Client: How does a nanobody grip a largely oily helical surface that also carries polar groups? My target is a response regulator receiver protein from Sediminispirochaeta.

Target: MQTFILVEPNELFRLGLTLLFRSVGCEVFPVSSGGAAVALMYSREFYDGILMNSNLRTGVNAADAVSMIRSFSQVPILLFDATFHVRPYDSFCCESMPF

Starting nanobody: QVQLQESGGGLVQPGGSLRLSCAASGSVSGIFVMGWYRQAPGKQRELVAAITIIGLTYYADSVKGRFTISRDNAKNTVYLQMNSLKPEDTAVYYCTAFDLLSGETYWGQGTQVTVSS

Folding the sequences together gives this model.
């Protein structure tokens, strides 16, 4: 079972994505901010990746959240935008995503 | 570019039922998820139920087993069947949709639901 953090500020979109990923057997930890994602990474729970909206408008922006995570982890990070253009930040690829 | 038109609100006795409708028009091909929020006076707005384009559903714990969300794809309309209504369900109910193409959330004008004995 793949396990990942989903960072999406929009509540309805975050819920829709969570439902979709769970329906195909993924374990999803949805959060609304980059700071919450960083906090989850400190919990020492293993994650296969992070799927993060590139436009985080409140708190820490996406670039800063990635920098904070990279200071202690090499977890694959995938950035996406509202039109769902996906860009791997490192070697993570989204071809196996359920949508 | 999405317009949402709500209907079906009203006054009902406790234990009664109402069915809310929300018809989507305009550029509807990108709608990924639709749902219903509610807001009672002095309370925070809360997500009540949602349905994705492929039919996956969500219900808040406070309405689970009493409310049913459904979608008519041919009419681009979602429904909220509200059964066993309680005074605590009194609120303005807002239809909402998230559109992947625009990346925006759209809102209806709201419809009042009042449950009073």
């Amino acid at each position: 079972m793949q396990t990942f953090i989903l960072v999406e500020p929009n509540e309805l979109f975050r819920l829709g994505l969570t439902l979709l990923f769970r329906s195909v057997g993924c374990e999803v930890f949805p959060v609304s901010s980059g700071g919450a994602a960083v906090a989850l990474m400190y919990s020492r729970e293993f994650y296969d990746g992070i799927l993060m909206n590139s436009n985080l408008r409140t708190g820490v922006n996406a670039a800063d959240a990635v920098s904070m995570i990279r200071s202690f982890s090499q977890v694959p990070i995938l950035l996406f935008d509202a039109t769902f253009h996906v860009r791997p930040y490192d070697s993570f690829c989204c071809e196996s995503m359920p949508f | 570019q999405v317009q949402l038109q709500e209907s079906g609100g009203g006054l009902v006795q406790p234990g009664g039922s109402l069915r809310l409708s929300c018809a989507a028009s305009g550029s509807v091909s990108g709608i990924f998820v639709m749902g219903w929020y509610r807001q009672a006076p002095g309370k925070q707005r809360e997500l009540v139920a949602a349905i994705t384009i492929i039919g996956l559903t969500y219900y808040a714990d406070s309405v689970k087993g009493r409310f049913t969300i459904s979608r008519d794809n041919a009419k681009n309309t979602v429904y909220l069947q509200m059964n066993s209504l309680k005074p605590e369900d009194t609120a303005v109910y807002y239809c909402t949709a998230f559109d992947l193409l625009s990346g925006e959330t759209y809102w209806g004008q709201g419809t009042q639901v009042t449950v009073s004995s």

Consultant: It has to cover the target's Leu12, Phe13, Leu15, Leu17, Leu19 and Leu20 while accommodating Asn10 and Glu11. Numbering is sequential along each chain, not by an antibody scheme. Every structure and outcome here is a computed best guess, not a measurement.

Client: Taking the start as the working design, which way do L56V, F98R and G103W shift affinity?

Consultant: Sharply downward, by prediction. The binder's Leu56 normally meets target Leu19, Leu20 and Ser23, and its Phe98 meets Asn10, Leu12 and Phe13. The variant cannot be placed reliably, so no single substitution takes the blame.

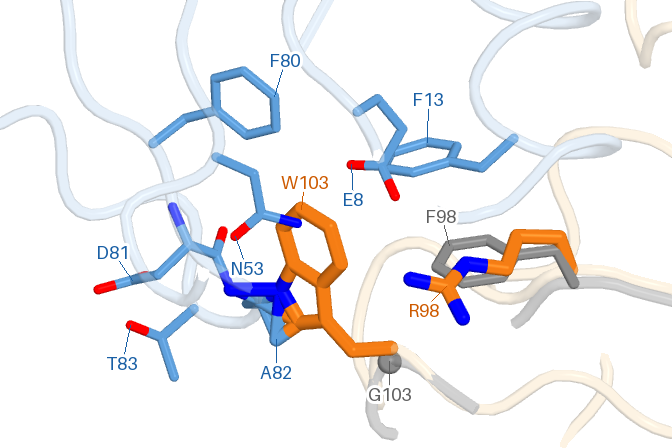
G103W and F98R near target Phe13, Ala82 and Thr83, with old side chains gray, new ones orange and target residues blue. These views use one predicted model apiece and draw its polar contacts as dashes; a bond that most other predictions lack is treated as absent in the text.

Client: Is F98R with T105I an upgrade?

Consultant: No, a predicted downgrade. In CDR3, Arg98 keeps target Phe13 and hydrogen-bonds to the Ala82 backbone, but leaves Asn10 and Leu12. The binder's Ile105 has no hydroxyl to maintain threonine's hydrogen bond to Asn10. Either loss could matter.

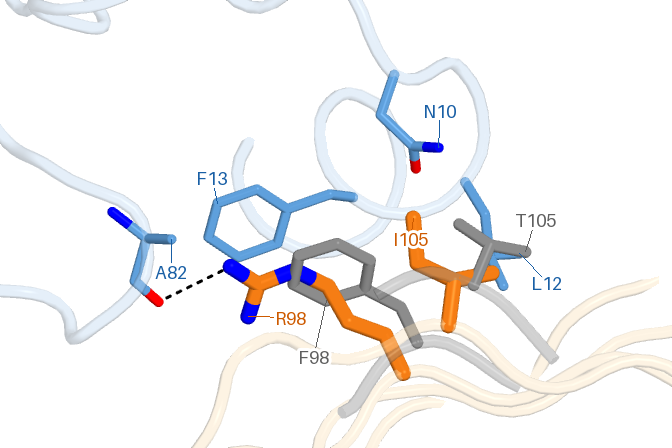
F98R and T105I beside target Asn10, Leu12, Phe13 and Ala82.

Client: How do you rate L56I, Y58K and T96L?

Consultant: Harmful, most likely. In CDR2, Ile56 keeps its partners and Lys58 adds target Leu19 to Leu15. The binder's Leu96, however, nearly loses threonine's contact with target Leu12, so the larger side chain may fit poorly.

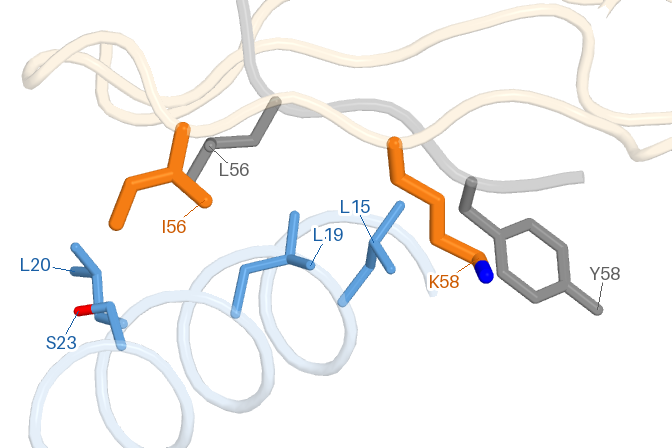
L56I and Y58K beside target Leu15, Leu19, Leu20 and Ser23.

Client: How does F32T with Y58K compare with the working design?

Consultant: It probably underperforms. Phe32 in CDR1 spans target Phe13, Gly16, Leu17 and Leu20, where glycine's lack of a side chain leaves room for a ring. Threonine holds none of these, and binder Thr52 loses target Leu19. Lys58 reaches that leucine, apparently without compensating.

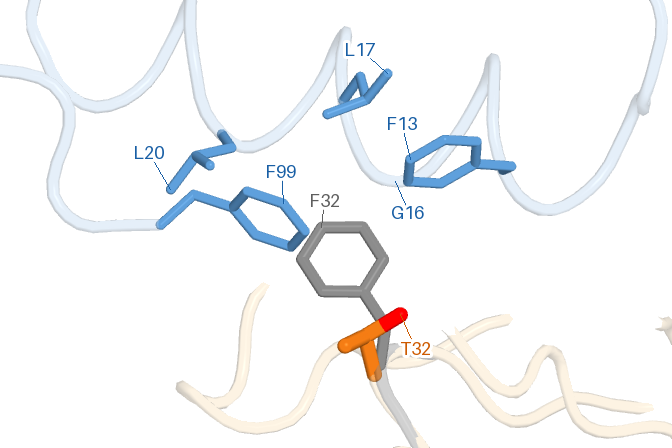
F32T opposite target Phe13, Gly16, Leu17 and Leu20.

Client: Where does affinity go with A50Y, T57V and L101I?

Consultant: It likely drops steeply. Tyr50 in CDR2 gains target Leu15 and Leu19, including a hydrogen bond to the Leu15 backbone, but binder Tyr58 loses Leu15, perhaps through crowding. The other two positions remain marginal. New contacts need not mean a better fit.

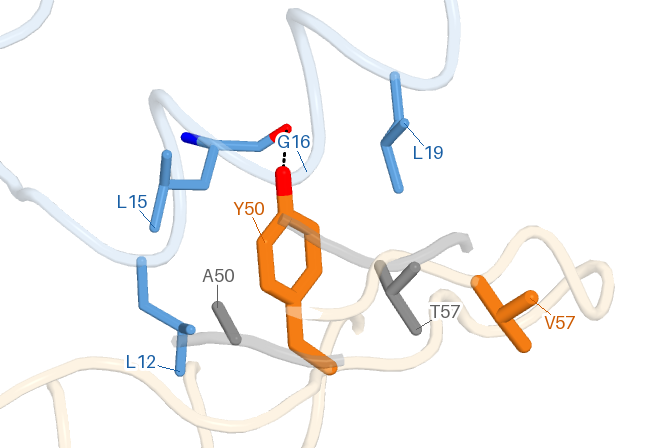
A50Y and T57V near target Leu12, Leu15, Gly16 and Leu19.

Client: Do F32L and T52S improve things?

Consultant: No, they are expected to weaken binding. The binder's Leu32 retains target Phe13 and Gly16 but misses Leu17 and Leu20, and its Ser52, lacking threonine's methyl, lets go of Leu19. A new contact from framework Leu47 to target Glu11 seems insufficient.

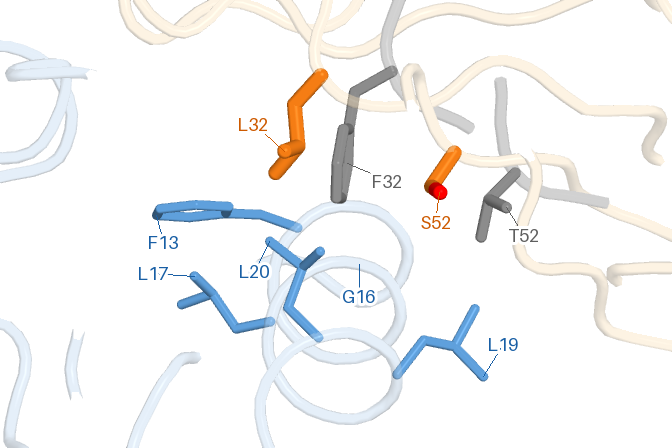
F32L and T52S beside target Phe13, Gly16, Leu17, Leu19 and Leu20.

Client: What is your rating of F32N, V33I and L101N?

Consultant: Neutral, most likely, so the start remains the working design. The binder's Asn32 only grazes target Phe13 and its Thr52 loses Leu19, while Ile33 keeps target Leu12 and Asn101 stays peripheral. The contacts do not explain why losing the ring is tolerated here.

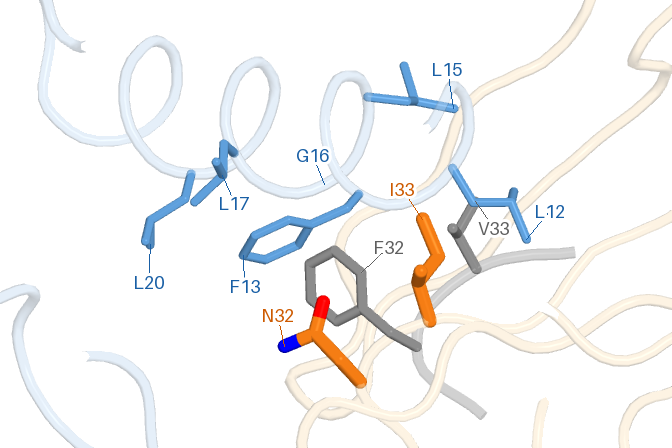
F32N and V33I near target Leu12, Phe13, Gly16 and Leu20.

Client: How does a variant with F32Y, V33L and A97L measure up?

Consultant: It probably falls far short. All three positions face target Leu12 or Phe13, and all three side chains grow. Overcrowding is plausible, but there is no dependable bound arrangement to inspect.

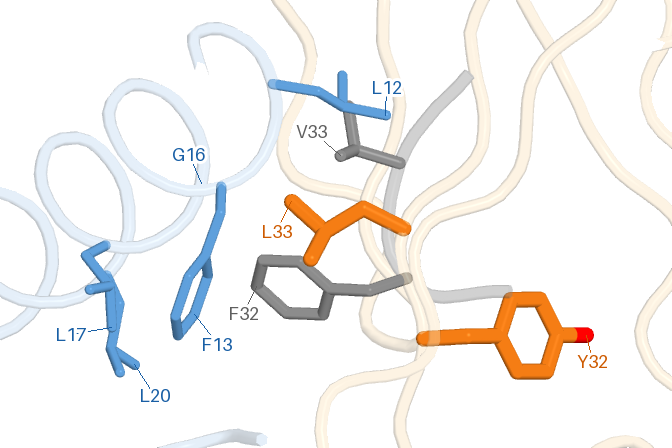
F32Y and V33L near target Leu12, Phe13, Gly16 and Leu17.

Client: In which direction do V28T, Y58D and T105N move affinity?

Consultant: Upward, by prediction, and this becomes the working design. The binder's Asp58 touches target Leu19 as well as Leu15, its Asn105 preserves the hydrogen bond to Asn10, and its Thr28 makes no lasting contact. Elsewhere, binder Val33 gains target Gly16 and Phe98 loses target Leu12. The credit belongs to the combination.

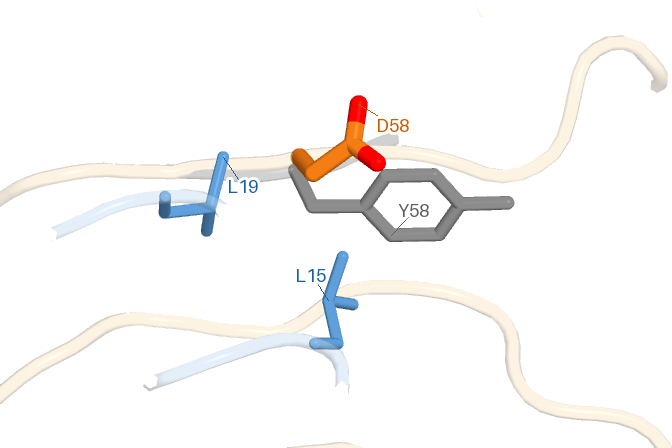
Y58D beside target Leu15 and Leu19.

Client: Are M34T, D58Y and S102T an upgrade on that?

Consultant: No, likely a sideways move, and they are not kept. The binder's restored Tyr58 drops target Leu19, while its Thr34 and Thr102 sit clear of the target. This cautions against crediting Asp58 alone for the previous step.

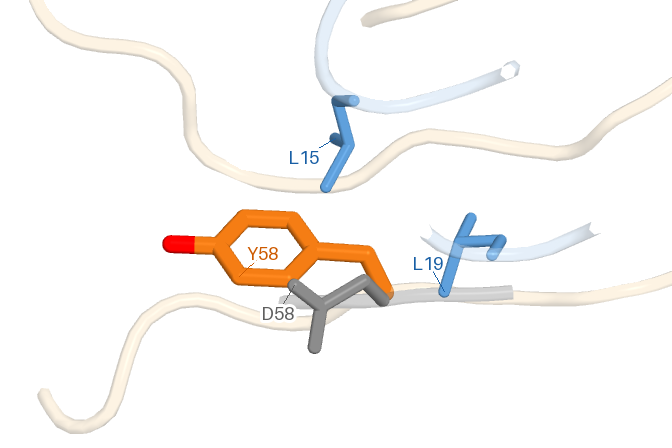
D58Y beside target Leu15 and Leu19.

Client: How would you judge F32Y, L56T and D58T?

Consultant: Very harmful, most likely. The binder's Tyr32 misses target Leu17 and Leu20, and its smaller Thr56 misses Leu20 and Ser23, while Thr58 keeps the same partners. Reduced coverage around Leu20 may outweigh small gains elsewhere.

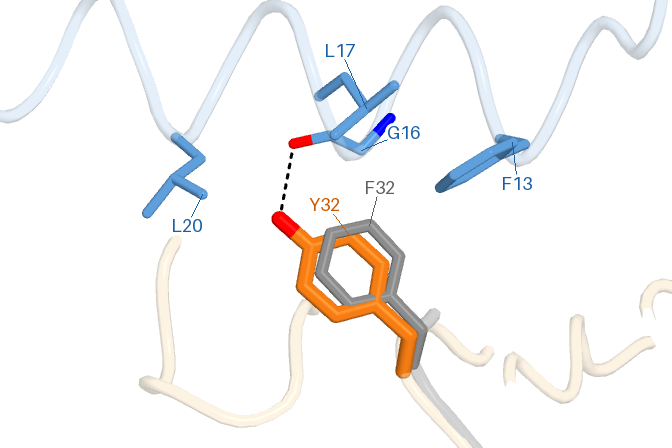
F32Y opposite target Phe13, Gly16, Leu17 and Leu20.

Client: How does T52V with S102T fare against the working design?

Consultant: It probably matches it, so nothing carries forward. Val52 in CDR2 swaps a hydroxyl for a methyl, keeping target Leu19 and adding Gly16, which suggests the hydroxyl is dispensable. Binder Thr102 just brushes target Thr83.

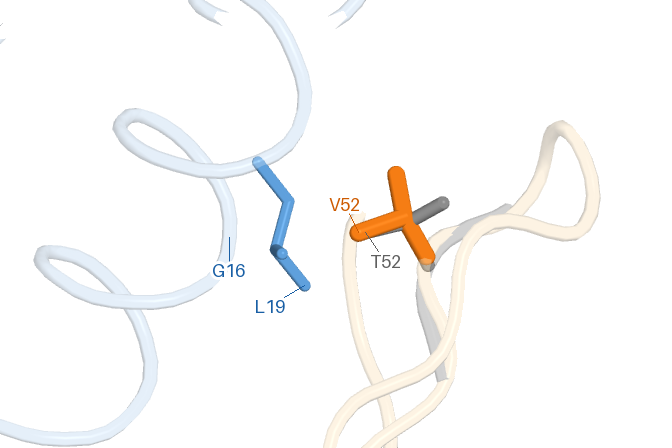
T52V beside target Gly16 and Leu19.

Client: What happens to affinity with L56I, F98G and L100Q?

Consultant: It likely drops. The binder's Phe98 and Leu100 both rest against target Phe13. Glycine scarcely reaches it, and glutamine turns to target His85, so uncovering that ring may be costly. Binder Ile56 also gives up target Leu20, although Thr52 picks it up.

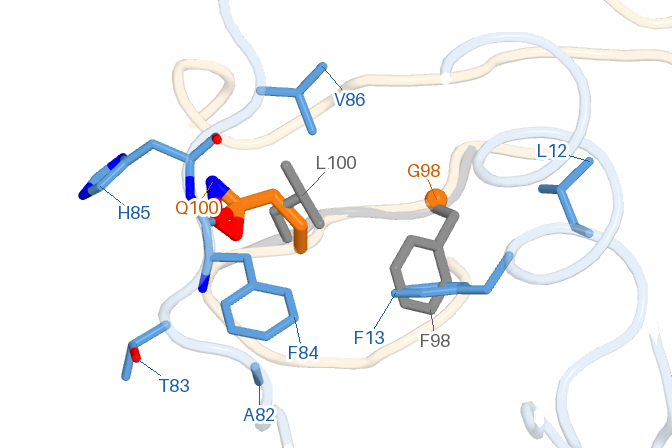
L100Q and F98G near target Phe13, Phe84 and His85, with the old binder laid onto the new pose.

Client: Would V33I, M34I and S102T be an upgrade?

Consultant: Yes, a predicted upgrade, and all three join the working design. Ile33 in CDR1 keeps target Leu12 and trades Gly16 for Leu15, while binder Leu47 and Phe98 both gain Leu12. Ile34 and Thr102 offer the target little directly. Better enclosure of Leu12 may help, though no substitution is isolated.

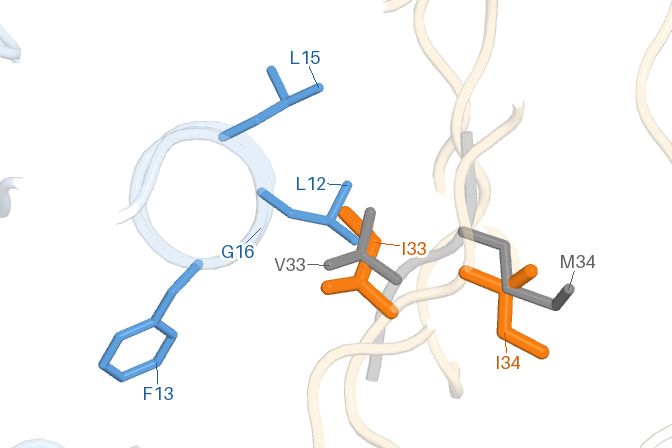
V33I and M34I near target Leu12, Phe13, Leu15 and Gly16.

Client: How do I53N and F98K rate?

Consultant: Beneficial, most likely, and both are kept. The binder's Lys98 leaves target Asn10 and Leu12, stays against Phe13 and hydrogen-bonds to the Ala82 backbone, a job suited to an oily stem with a polar tip. Binder Leu100 adds target Thr83 and Phe84, although several contacts lapse, including Asn105's hydrogen bond. Binder Asn53 has no stable partner. Arg98 makes similar contacts in an unfavorable step, so that backbone bond alone guarantees nothing.

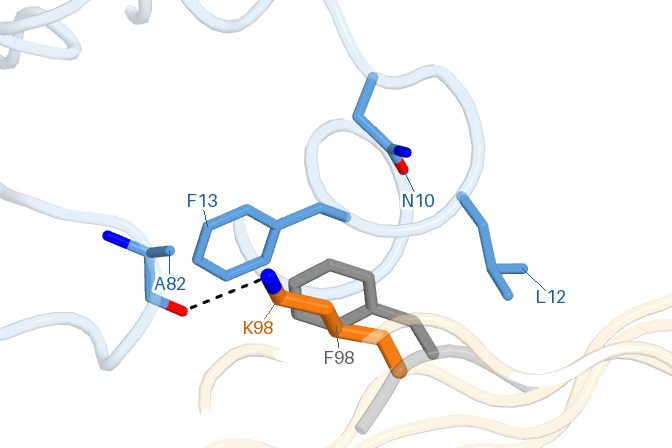
F98K beside target Asn10, Leu12, Phe13 and Ala82.

Client: What is your evaluation of T57D with L100V?

Consultant: It probably underperforms the working design. The shorter Val100 in CDR3 holds target Phe13 but loses Thr83 and Phe84, and framework Leu47 loses target Leu12. Lost reach is plausible, though the charge of binder Asp57 near target Leu19 could contribute.

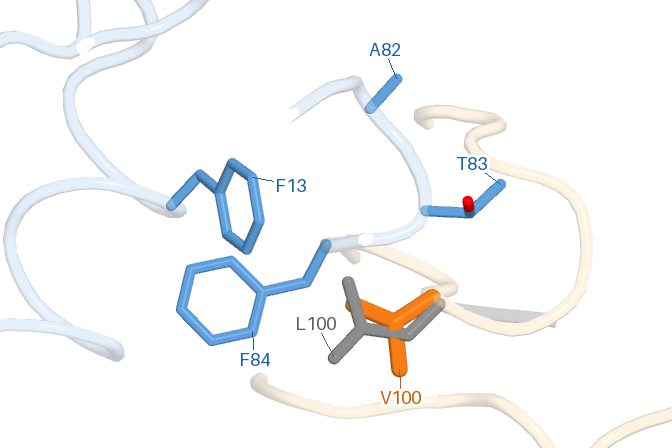
L100V beside target Phe13, Ala82, Thr83 and Phe84.

Client: Which way do I33V, G35P and T52S push affinity?

Consultant: Far downward, by prediction, with no trustworthy complex emerging. Two substitutions trim side chains that meet target Leu12 and Leu19. Proline at binder position 35 also restricts the backbone and removes an amide hydrogen, which could disturb the fold.

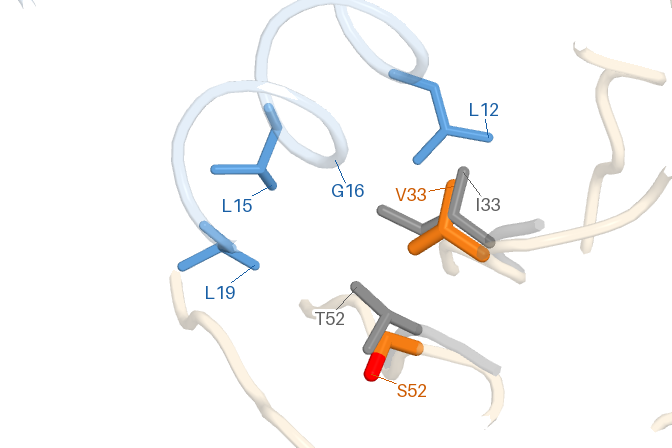
I33V and T52S near target Leu12, Leu15 and Leu19, with the variant laid onto the earlier design's pose.

Client: Are G35P, L100I and T102Q an improvement?

Consultant: No, likely a severe downgrade. Again the binder finds no convincing placement. The shared Pro35 is a suspect, but reshaping binder Leu100, which bridges target Phe13, Thr83 and Phe84, may also hurt.

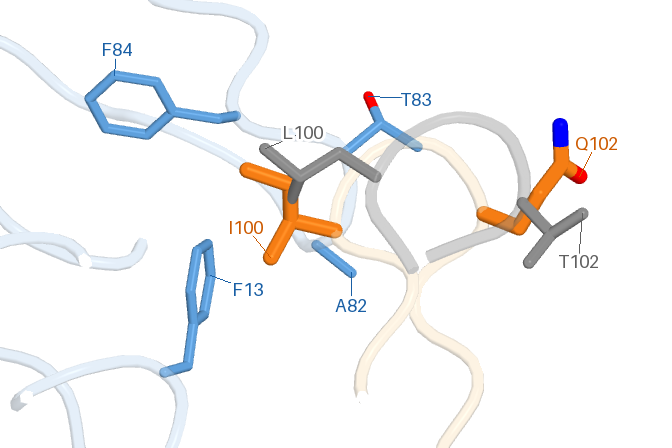
L100I and T102Q near target Phe13, Thr83 and Phe84, with the variant laid onto the earlier design's pose.

Client: Which design comes out best overall?

Consultant: The one carrying V28T, V33I, M34I, I53N, Y58D, F98K, S102T and T105N. It is predicted to be far better than the start, with a confidently modelled interface.

Final nanobody: QVQLQESGGGLVQPGGSLRLSCAASGSTSGIFIIGWYRQAPGKQRELVAAITNIGLTDYADSVKGRFTISRDNAKNTVYLQMNSLKPEDTAVYYCTAKDLLTGENYWGQGTQVTVSS

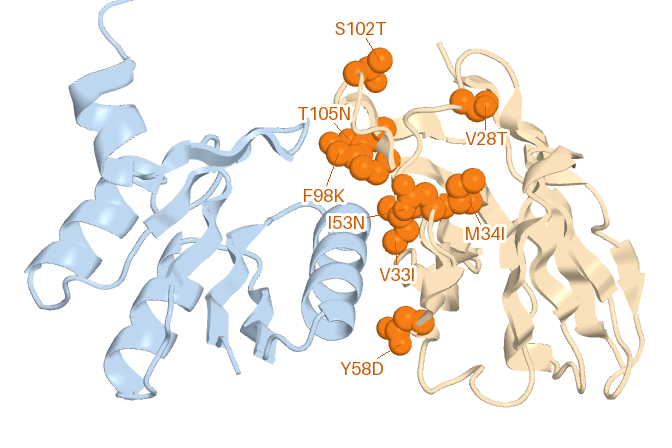
The final complex, with the target pale blue, the binder pale orange and side chains that differ from the start as orange spheres.

Client: So what does this target want from a binder?

Consultant: The predictions favor well-fitted hydrophobic cover along the target helix. That means binder Phe32 across Phe13, Gly16, Leu17 and Leu20, binder Ile33 and Leu47 on Leu12, and binder Leu56 with threonine or valine at 52 on Leu19. In CDR3, they favor a leucine at 100 to bridge target Phe13 and Phe84.

Polar groups have places too. Framework Tyr37 hydrogen-bonds to target Glu11, binder Lys98 reaches the target's Ala82 backbone, and binder position 58 accepts aspartate or tyrosine.

The predictions discourage proline at binder position 35, tyrosine at 50, and smaller side chains at 56 or 100. Replacing Phe32 is usually unfavorable, with one neutral exception. Because the substitutions come in groups, these preferences remain inferences.